The target is a dermatopontin-like protein from Biomphalaria: MPTAHVNIFLLGLALVHGYVNEFDRPFSFKCGENKIISHLSSVHDNRFEDRVFDIFCRSVSFTRNCAQSDYVNDFRKPINFVCPSKKFLTGIESYHKNEFEDRRFRFTCCTASESPGGCNTTSYLNEYDSEMTFSLPQGQGIRGLRSSFNRYYHDRRWRLTLCKL

The starting design is a 91-residue minibinder: MLTFPEQLRKMLPELEEKIKKLEESGKDPELLDDEKHNYNFLKTLLEAYKNMTPEQKKRFIEAMGGDGVEDEDKLKEGIRQFKRFLAEMNQ

A model of the two together, with the target as the first chain:
């Protein structure tokens, strides 16, 4: 039987965890100079039919020639995005629309390696309505994101394409 | 006009047939996987509805604004209320 201290501790951990958005609200996240996105986590809430995101970056030797994509999806449509010119993911922007219970995304990518290497695509990082947590392996960067929307769950599952820096 | 559980019972065999055709074709494994998730979701929803007490069913029907499923919007509202019930039951 949990005590009040256990409940307060769990609430305190949630308060320390800084999400980049509130449910139903837009966000714009970009890494600082010479960093790439290295951690993504997300929690879904059935009452909002939306996710909050937590995003972290890792230092790399350099970043240059950064560019932001157009929005890569219409509401309820798949995302199949690859950073152009062998660039790596450094930013994510998104907004939600209650009519569709979904989000549109656009991405910022930067050159972060002189000779980027081989790539592979992860399995699904989350099940529908479940928490997503991803930490980037050392020596790699994110170059691609794939996602599909499910109209019954009102949620998305995500896969990433990771390449050697 | 079908009730919420009657609509779900109608949809499950339709999805089963679609899944069977996708398996036989082998052409689109991502769609096949997603349709299997759809089937499991609707099956779970129907089972959860059948296990509700009469009072829980009454509250669910009231939240939907009635028992009949006359269009896509009413079905979506039923699904939304089901997910809220599941979230509340896990508290």
């Amino acid at each position: 039987m949990p005590t009040a201290h256990v409940n307060i501790f769990l609430l305190g951990l949630a308060l320390v965890h800084g999400y980049v958005n509130e449910f139903d609200r837009p966000f714009s996240f970009k890494c600082g100079e010479n960093k790439i996105i290295s951690h993504l986590s997300s929690v879904h809430d059935n009452r909002f039919e939306d996710r909050v995101f937590d995003i972290f970056c890792r230092s790399v030797s350099f970043t240059r020639n950064c560019a932001q994509s157009d929005y890569v999806n219409d509401f309820r449509k798949p995302i199949n995005f690859v950073c152009p010119s062998k660039k790596f993911l450094t930013g994510i922007e998104s907004y939600h629309k209650n009519e569709f219970e979904d989000r549109r995304f656009r991405f910022t990518c930067c050159t972060a390696s002189e000779s980027p290497g081989g790539c592979n695509t992860t399995s699904y990082l989350n099940e529908y309505d479940s928490e997503m947590t991803f930490s980037l392996p050392q020596g790699q960067g994110i170059r691609g994101l794939r996602s599909s929307f499910n109209r019954y769950y009102h949620d998305r599952r995500w896969r990433l394409t990771l390449c050697k820096l | 006009m079908l009730t919420f559980p009657e609509q779900l019972r109608k949809m499950l065999p339709e999805l089963e047939e679609k899944i069977k055709k996708l398996e036989e074709s082998g052409k689109d494994p991502e769609l096949l996987d997603d349709e299997k998730h759809n089937y499991n979701f609707l099956k779970t929803l129907l089972e959860a509805y059948k296990n509700m007490t009469p009072e829980q069913k009454k509250r669910f029907i009231e939240a939907m604004g009635g028992d009949g499923v006359e269009d896509e919007d009413k079905l979506k509202e039923g699904i939304r209320q089901f997910k809220r019930f599941l979230a509340e039951m896990n508290q």

The site spans strands and loops of the target, with three tyrosines (Y128, Y152, Y153) among charged residues. Binder helix 2 meets these tyrosines and target R146, R157 and R159, while helix 4 meets target Y152 and the acidic E49, E101 and D129. All structures and outcomes here are computed predictions, untested by experiment.

Every swap is in the binder, and each variant is built from and compared with the baseline, the best design so far.

Problem: Binder H37, on helix 2, hydrogen-bonds to target E127 and R157 and rests against Y128. Does H37A compromise predicted binding?

Solution: It doesn't; it strengthens it, and H37A enters the baseline. A37 still touches target Y128, although both histidine hydrogen bonds go, as do the links from binder E30 to target R159 and binder D34 to target Y128. Lost contacts cannot explain a gain, but a small side chain may let the helix sit more comfortably.

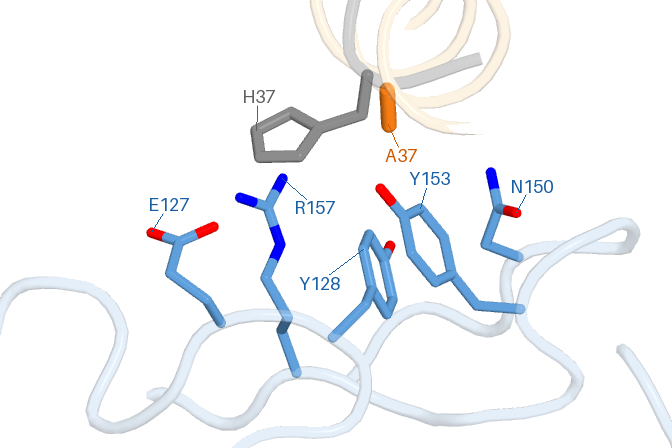
H37A, with the old side chain gray, the new one orange, and target E127, Y128, N150, Y153 and R157 blue. Dashes in these pictures mark polar contacts in a single prediction; the text counts only contacts that most of the models share.

Problem: On helix 4, binder K83 forms salt bridges with target E49 and D129, touches N46 and hydrogen-bonds to the Y153 backbone. Binder E88 lies against target R47. What happens to affinity when K83A/E88P is introduced?

Solution: Predicted affinity falls sharply, and no reliable bound arrangement emerges. Alanine removes a well-connected positive charge and proline tends to break helices, so either swap could be responsible.

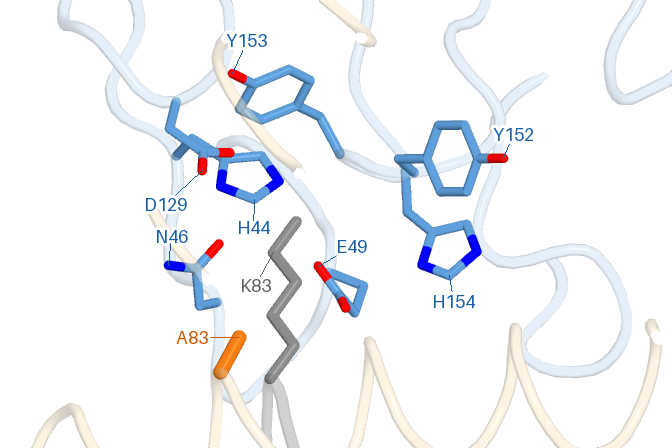
K83A among target N46, E49, D129 and Y153.

Problem: Binder K76, on helix 4, makes no lasting contact with the target. Where does the K76Y variant land relative to the baseline?

Solution: Far above it in the predictions, so the swap is kept. Y76 lies against target R151 and Y152, and its broad ring probably covers this loop better than a flexible lysine can. On helix 2, E30 regains its salt bridge to target R159, and D34 its hydrogen bond to target Y128.

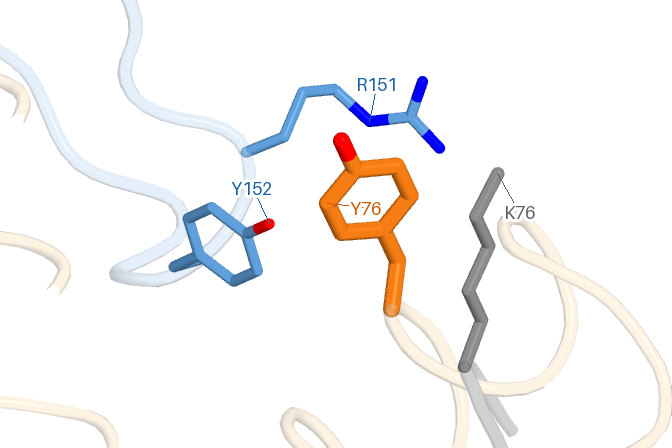
K76Y beside target R151 and Y152.

Problem: Binder L42, on helix 2, touches target Y152, and binder Y76 touches both R151 and Y152. Judge the L42E/Y76R variant: does predicted binding drop?

Solution: Yes, steeply, and the binder can no longer be placed with confidence. Both swaps replace a neutral partner of target Y152 with a charged one, and the arginine may also repel target R151. Their effects cannot be separated.

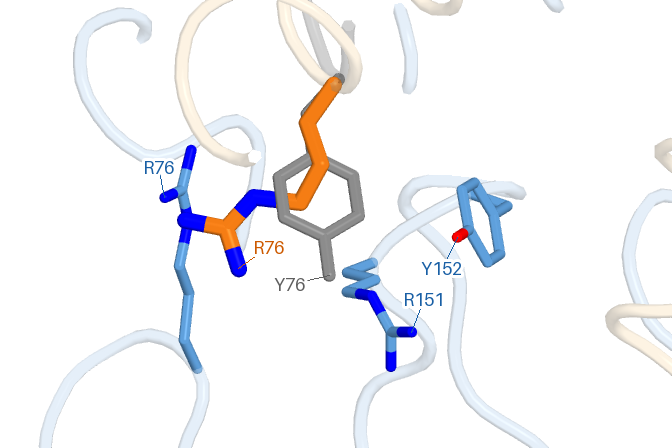
Binder Y76R with the target's own R76, R151 and Y152.

Problem: Binder A37 touches target Y128 and hydrogen-bonds through its backbone to Y153. Tell me if A37V compromises binding.

Solution: Yes, predicted binding is compromised, and alanine stays. V37 contacts both tyrosines, but the backbone hydrogen bond is gone. With histidine and valine both behind alanine, this spot probably has little room to spare.

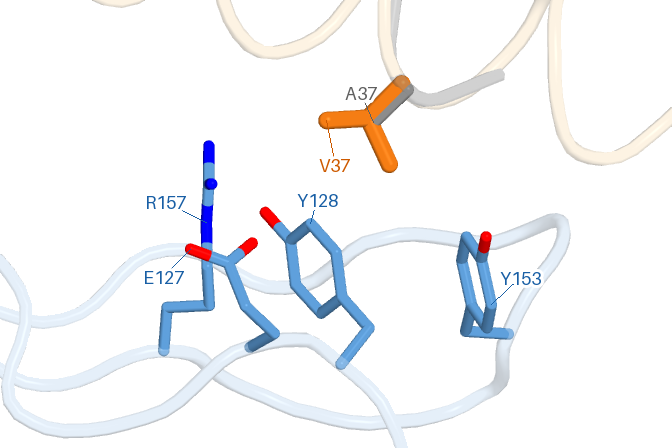
A37V near target E127, Y128, Y153 and R157.

Problem: Binder A87, on helix 4, only grazes target N46 and R47. What happens to affinity with A87Q?

Solution: Predicted affinity falls, even though Q87 hydrogen-bonds to target D45 and N46. Binder R84 gains contact with target R47, while binder K83 loses its packing against target E49. The new bonds may not repay the cost of immobilizing a glutamine and stripping away its water.

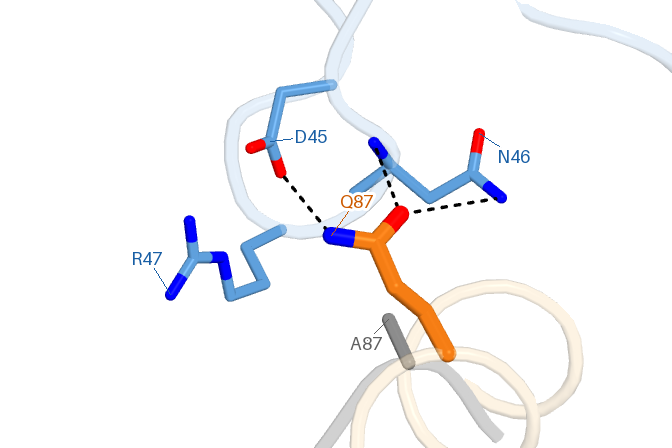
A87Q beside target D45, N46 and R47.

Problem: Binder L42 rests on target Y152. Binder R80, on helix 4, touches target E49 and H154 and forms a salt bridge with E101. Where does L42Y/R80E land relative to the baseline?

Solution: Far below it, with no dependable complex predicted. A glutamate facing two target glutamates probably causes repulsion, though the bulkier tyrosine at binder position 42 could also contribute.

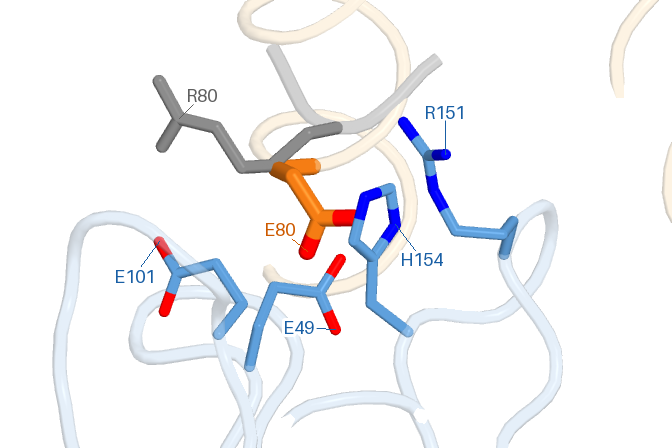
R80E, with the variant laid onto the earlier design's pose, near target E49, E101, R151 and H154.

Problem: Binder F41, on helix 2, sits against target Y152 and Y153, while R84, on helix 4, brushes target N46 and R47. Judge F41L/R84K: does predicted binding drop?

Solution: No, it climbs, and both swaps join the baseline. L41 keeps both tyrosine contacts and K84 settles against target R47. Binder A37 now also packs against target Y153, while K83 loses packing against target E49. The smaller leucine may let helix 2 fit more closely, but neither swap is tested alone.

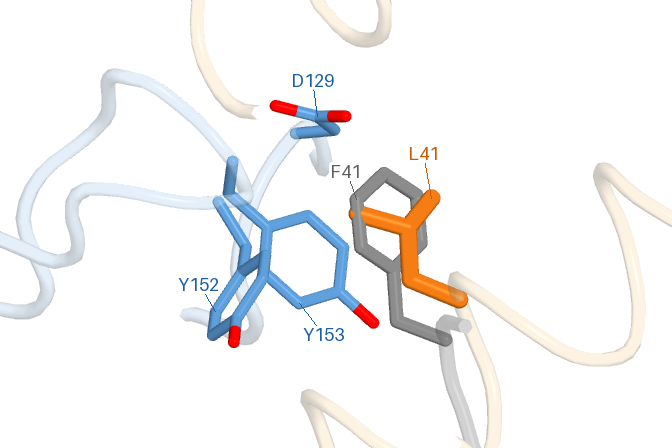
F41L with target D129, Y152 and Y153.

Problem: Binder M11, on helix 1, makes only glancing contact with target Y152. Tell me if M11Q compromises binding.

Solution: No, predicted binding is about the same, and the baseline keeps M11. Glutamine is just as marginal to target Y152, which probably explains why the change in polarity matters little.

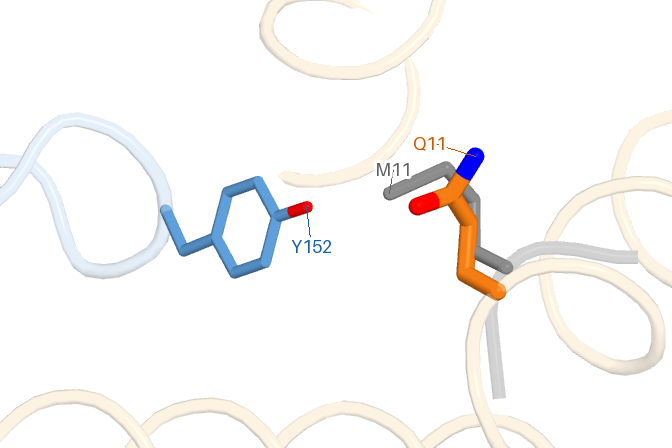
M11Q near target Y152.

Problem: Binder D34, on helix 2, hydrogen-bonds to target Y128 and N150 and forms a salt bridge with R157. Binder I79, on helix 4, touches target Y152. What happens to affinity with D34S/I79F?

Solution: Predicted affinity falls a long way. S34 scarcely reaches its three target neighbours, F79 still touches target Y152, and binder D73 loses a salt bridge to target R151. Losing the aspartate's network is a likely cause, although crowding by phenylalanine may share the blame.

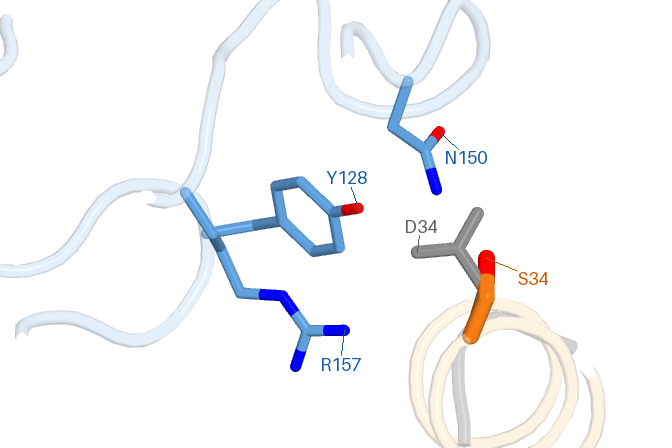
D34S facing target Y128, N150 and R157.

Problem: Binder R59, on helix 3, has no consistent partner on the target. Where does R59A land relative to the baseline?

Solution: On par in the predictions, and the swap is not kept. A59 also stays clear of the target, so this position probably matters little to the interface. Binder M11 gains contact with target Y152, to no evident benefit.

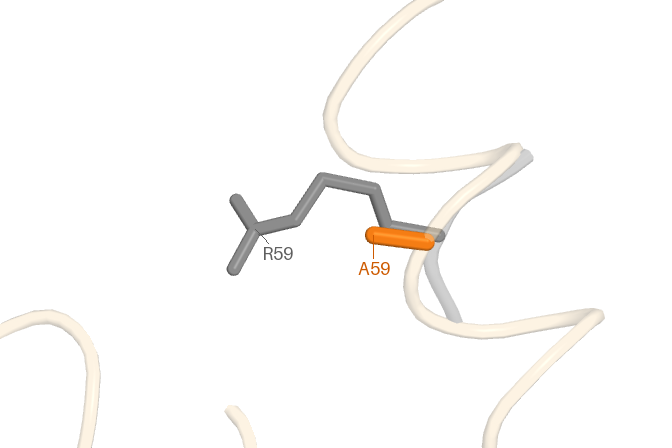
R59A, with no target residue close enough to draw.

Problem: Binder I79 touches target Y152 and M11 grazes it, while binder G68, in a loop, and E77, on helix 4, have no regular target contact. Judge M11Q/G68N/E77D/I79V: does predicted binding drop?

Solution: No, it climbs, and all four swaps carry forward. V79 keeps the contact with target Y152, Q11 remains marginal, and N68 and D77 find no partner. Binder E72 and L75 now close in on Y152, with E72 adding a hydrogen bond. The smaller valine may make room for them, but only M11Q has been tried alone, with little effect, so the credit is uncertain.

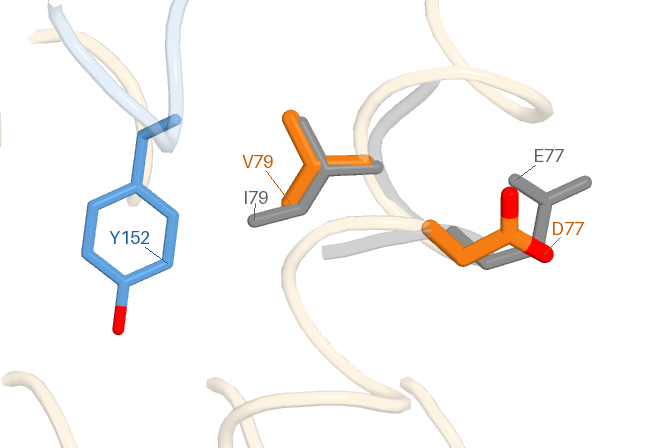
I79V and E77D with target Y152.

Problem: On helix 2, binder D33 and D34 both form salt bridges with target R157. D33 also lies near the like-charged target E127, and D34 hydrogen-bonds to target Y128 and N150. Does D33W/D34M compromise binding?

Solution: Yes, predicted binding is severely compromised, and the binder has no convincing placement. Two bulky, uncharged residues probably leave target R157 without a countercharge, though the share of each is unknown.

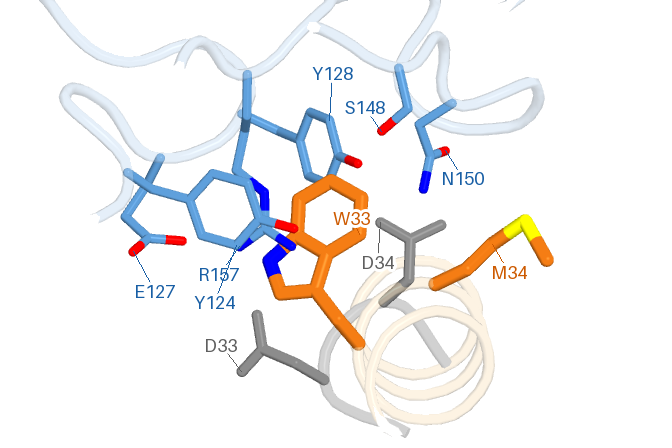
D33W and D34M, with the variant laid onto the earlier design's pose, near target E127, Y128, N150 and R157.

Problem: Binder K84 and E88, on helix 4, both lean on target R47. What happens to affinity when K84D/E88A is introduced?

Solution: Predicted affinity falls sharply. D84 merely brushes target N46, and A88 holds no contact. Binder A37 also loses its hold on target Y153, and E72 its hydrogen bond to target Y152. An aspartate might seem a good match for R47, but both replacements may be too short to lie along it.

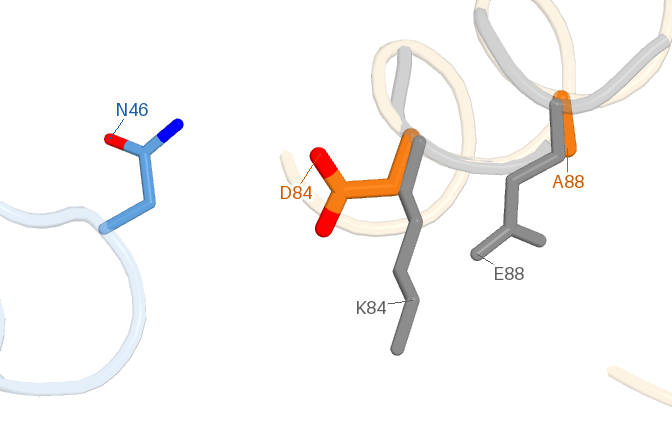
K84D and E88A near target N46, with the old binder laid onto the new pose.

Problem: Binder Y76 covers target R151 and Y152. Binder K83 pairs with target E49 and D129, touches N46 and hydrogen-bonds to the Y153 backbone. Where does Y76K/K83R land relative to the baseline?

Solution: Below it in the predictions. K76 still touches target R151 and Y152, and binder D77 gains a salt bridge to R151. R83 keeps the bridge to target D129 and adds hydrogen bonds to N46 and the Y152 backbone, but loses the bridge to E49. The earlier gain from K76Y suggests that removing the ring is costly; the effect of K83R alone is unknown.

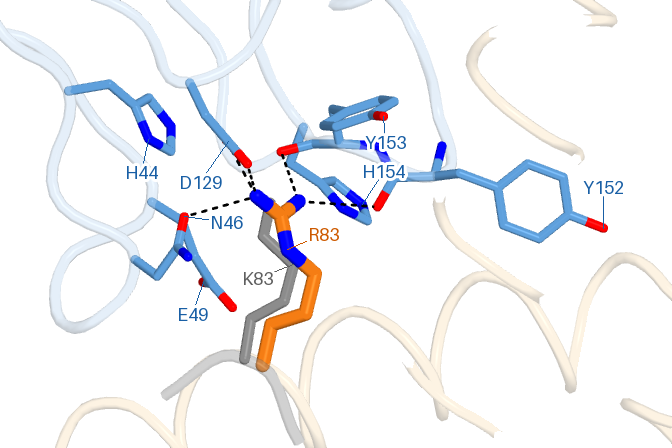
K83R among target N46, E49, D129, Y152 and Y153.

Problem: Binder N38, on helix 2, hydrogen-bonds to target N150 and touches Y152. Judge the N38Y variant: does predicted binding drop?

Solution: Yes, by a wide margin. Y38 still touches target Y152 but loses the bond to N150. Binder D34 loses its own bond to N150 and its packing against Y128, and binder E30 loses its salt bridge to target R159. The large ring probably disturbs a polar network that the compact amide fits.

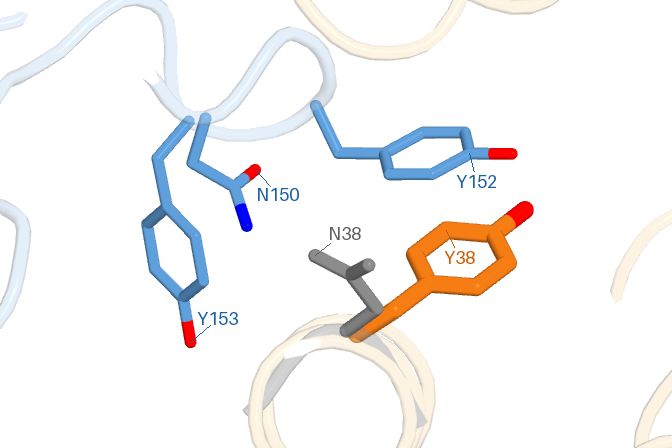
N38Y beside target N150, Y152 and Y153.

The best design overall carries M11Q/H37A/F41L/G68N/K76Y/E77D/I79V/R84K. Its interface is confidently modelled, and it is predicted to bind far better than the start.

Its sequence is: MLTFPEQLRKQLPELEEKIKKLEESGKDPELLDDEKANYNLLKTLLEAYKNMTPEQKKRFIEAMGGDNVEDEDKLYDGVRQFKKFLAEMNQ

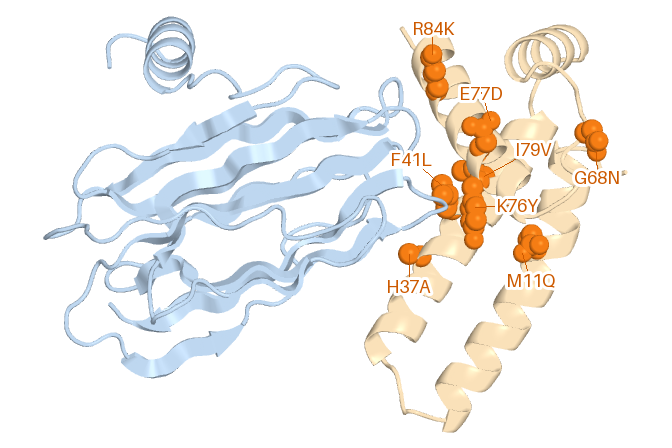
The whole final complex, with the target pale blue, the binder pale orange and the side chains that differ from the start as orange spheres.

On binder helix 2, the predictions favor acidic E30, D33 and D34 facing target R146, R157 and R159, with D34 and a compact N38 hydrogen-bonding to target N150. They prefer a small alanine at 37, against target Y128 and Y153. Around target Y152 they favor close packing, most clearly from a tyrosine at binder position 76, supported by aliphatic L41, L42, L75 and V79 and a hydrogen bond from E72. Further along helix 4, they favor positive R80 and K83 by the target's acidic E49, E101 and D129, and long side chains at 84 and 88 against target R47.

The predictions disfavor extra bulk at binder positions 37 and 38, and glutamine at 87 despite its added hydrogen bonds. Less certainly, because the swaps come in pairs, they argue against removing the acids at 33 and 34, putting charges at 42 and 76, losing the positive charge at 80 or 83, and placing short side chains at 84 and 88 or proline at 88.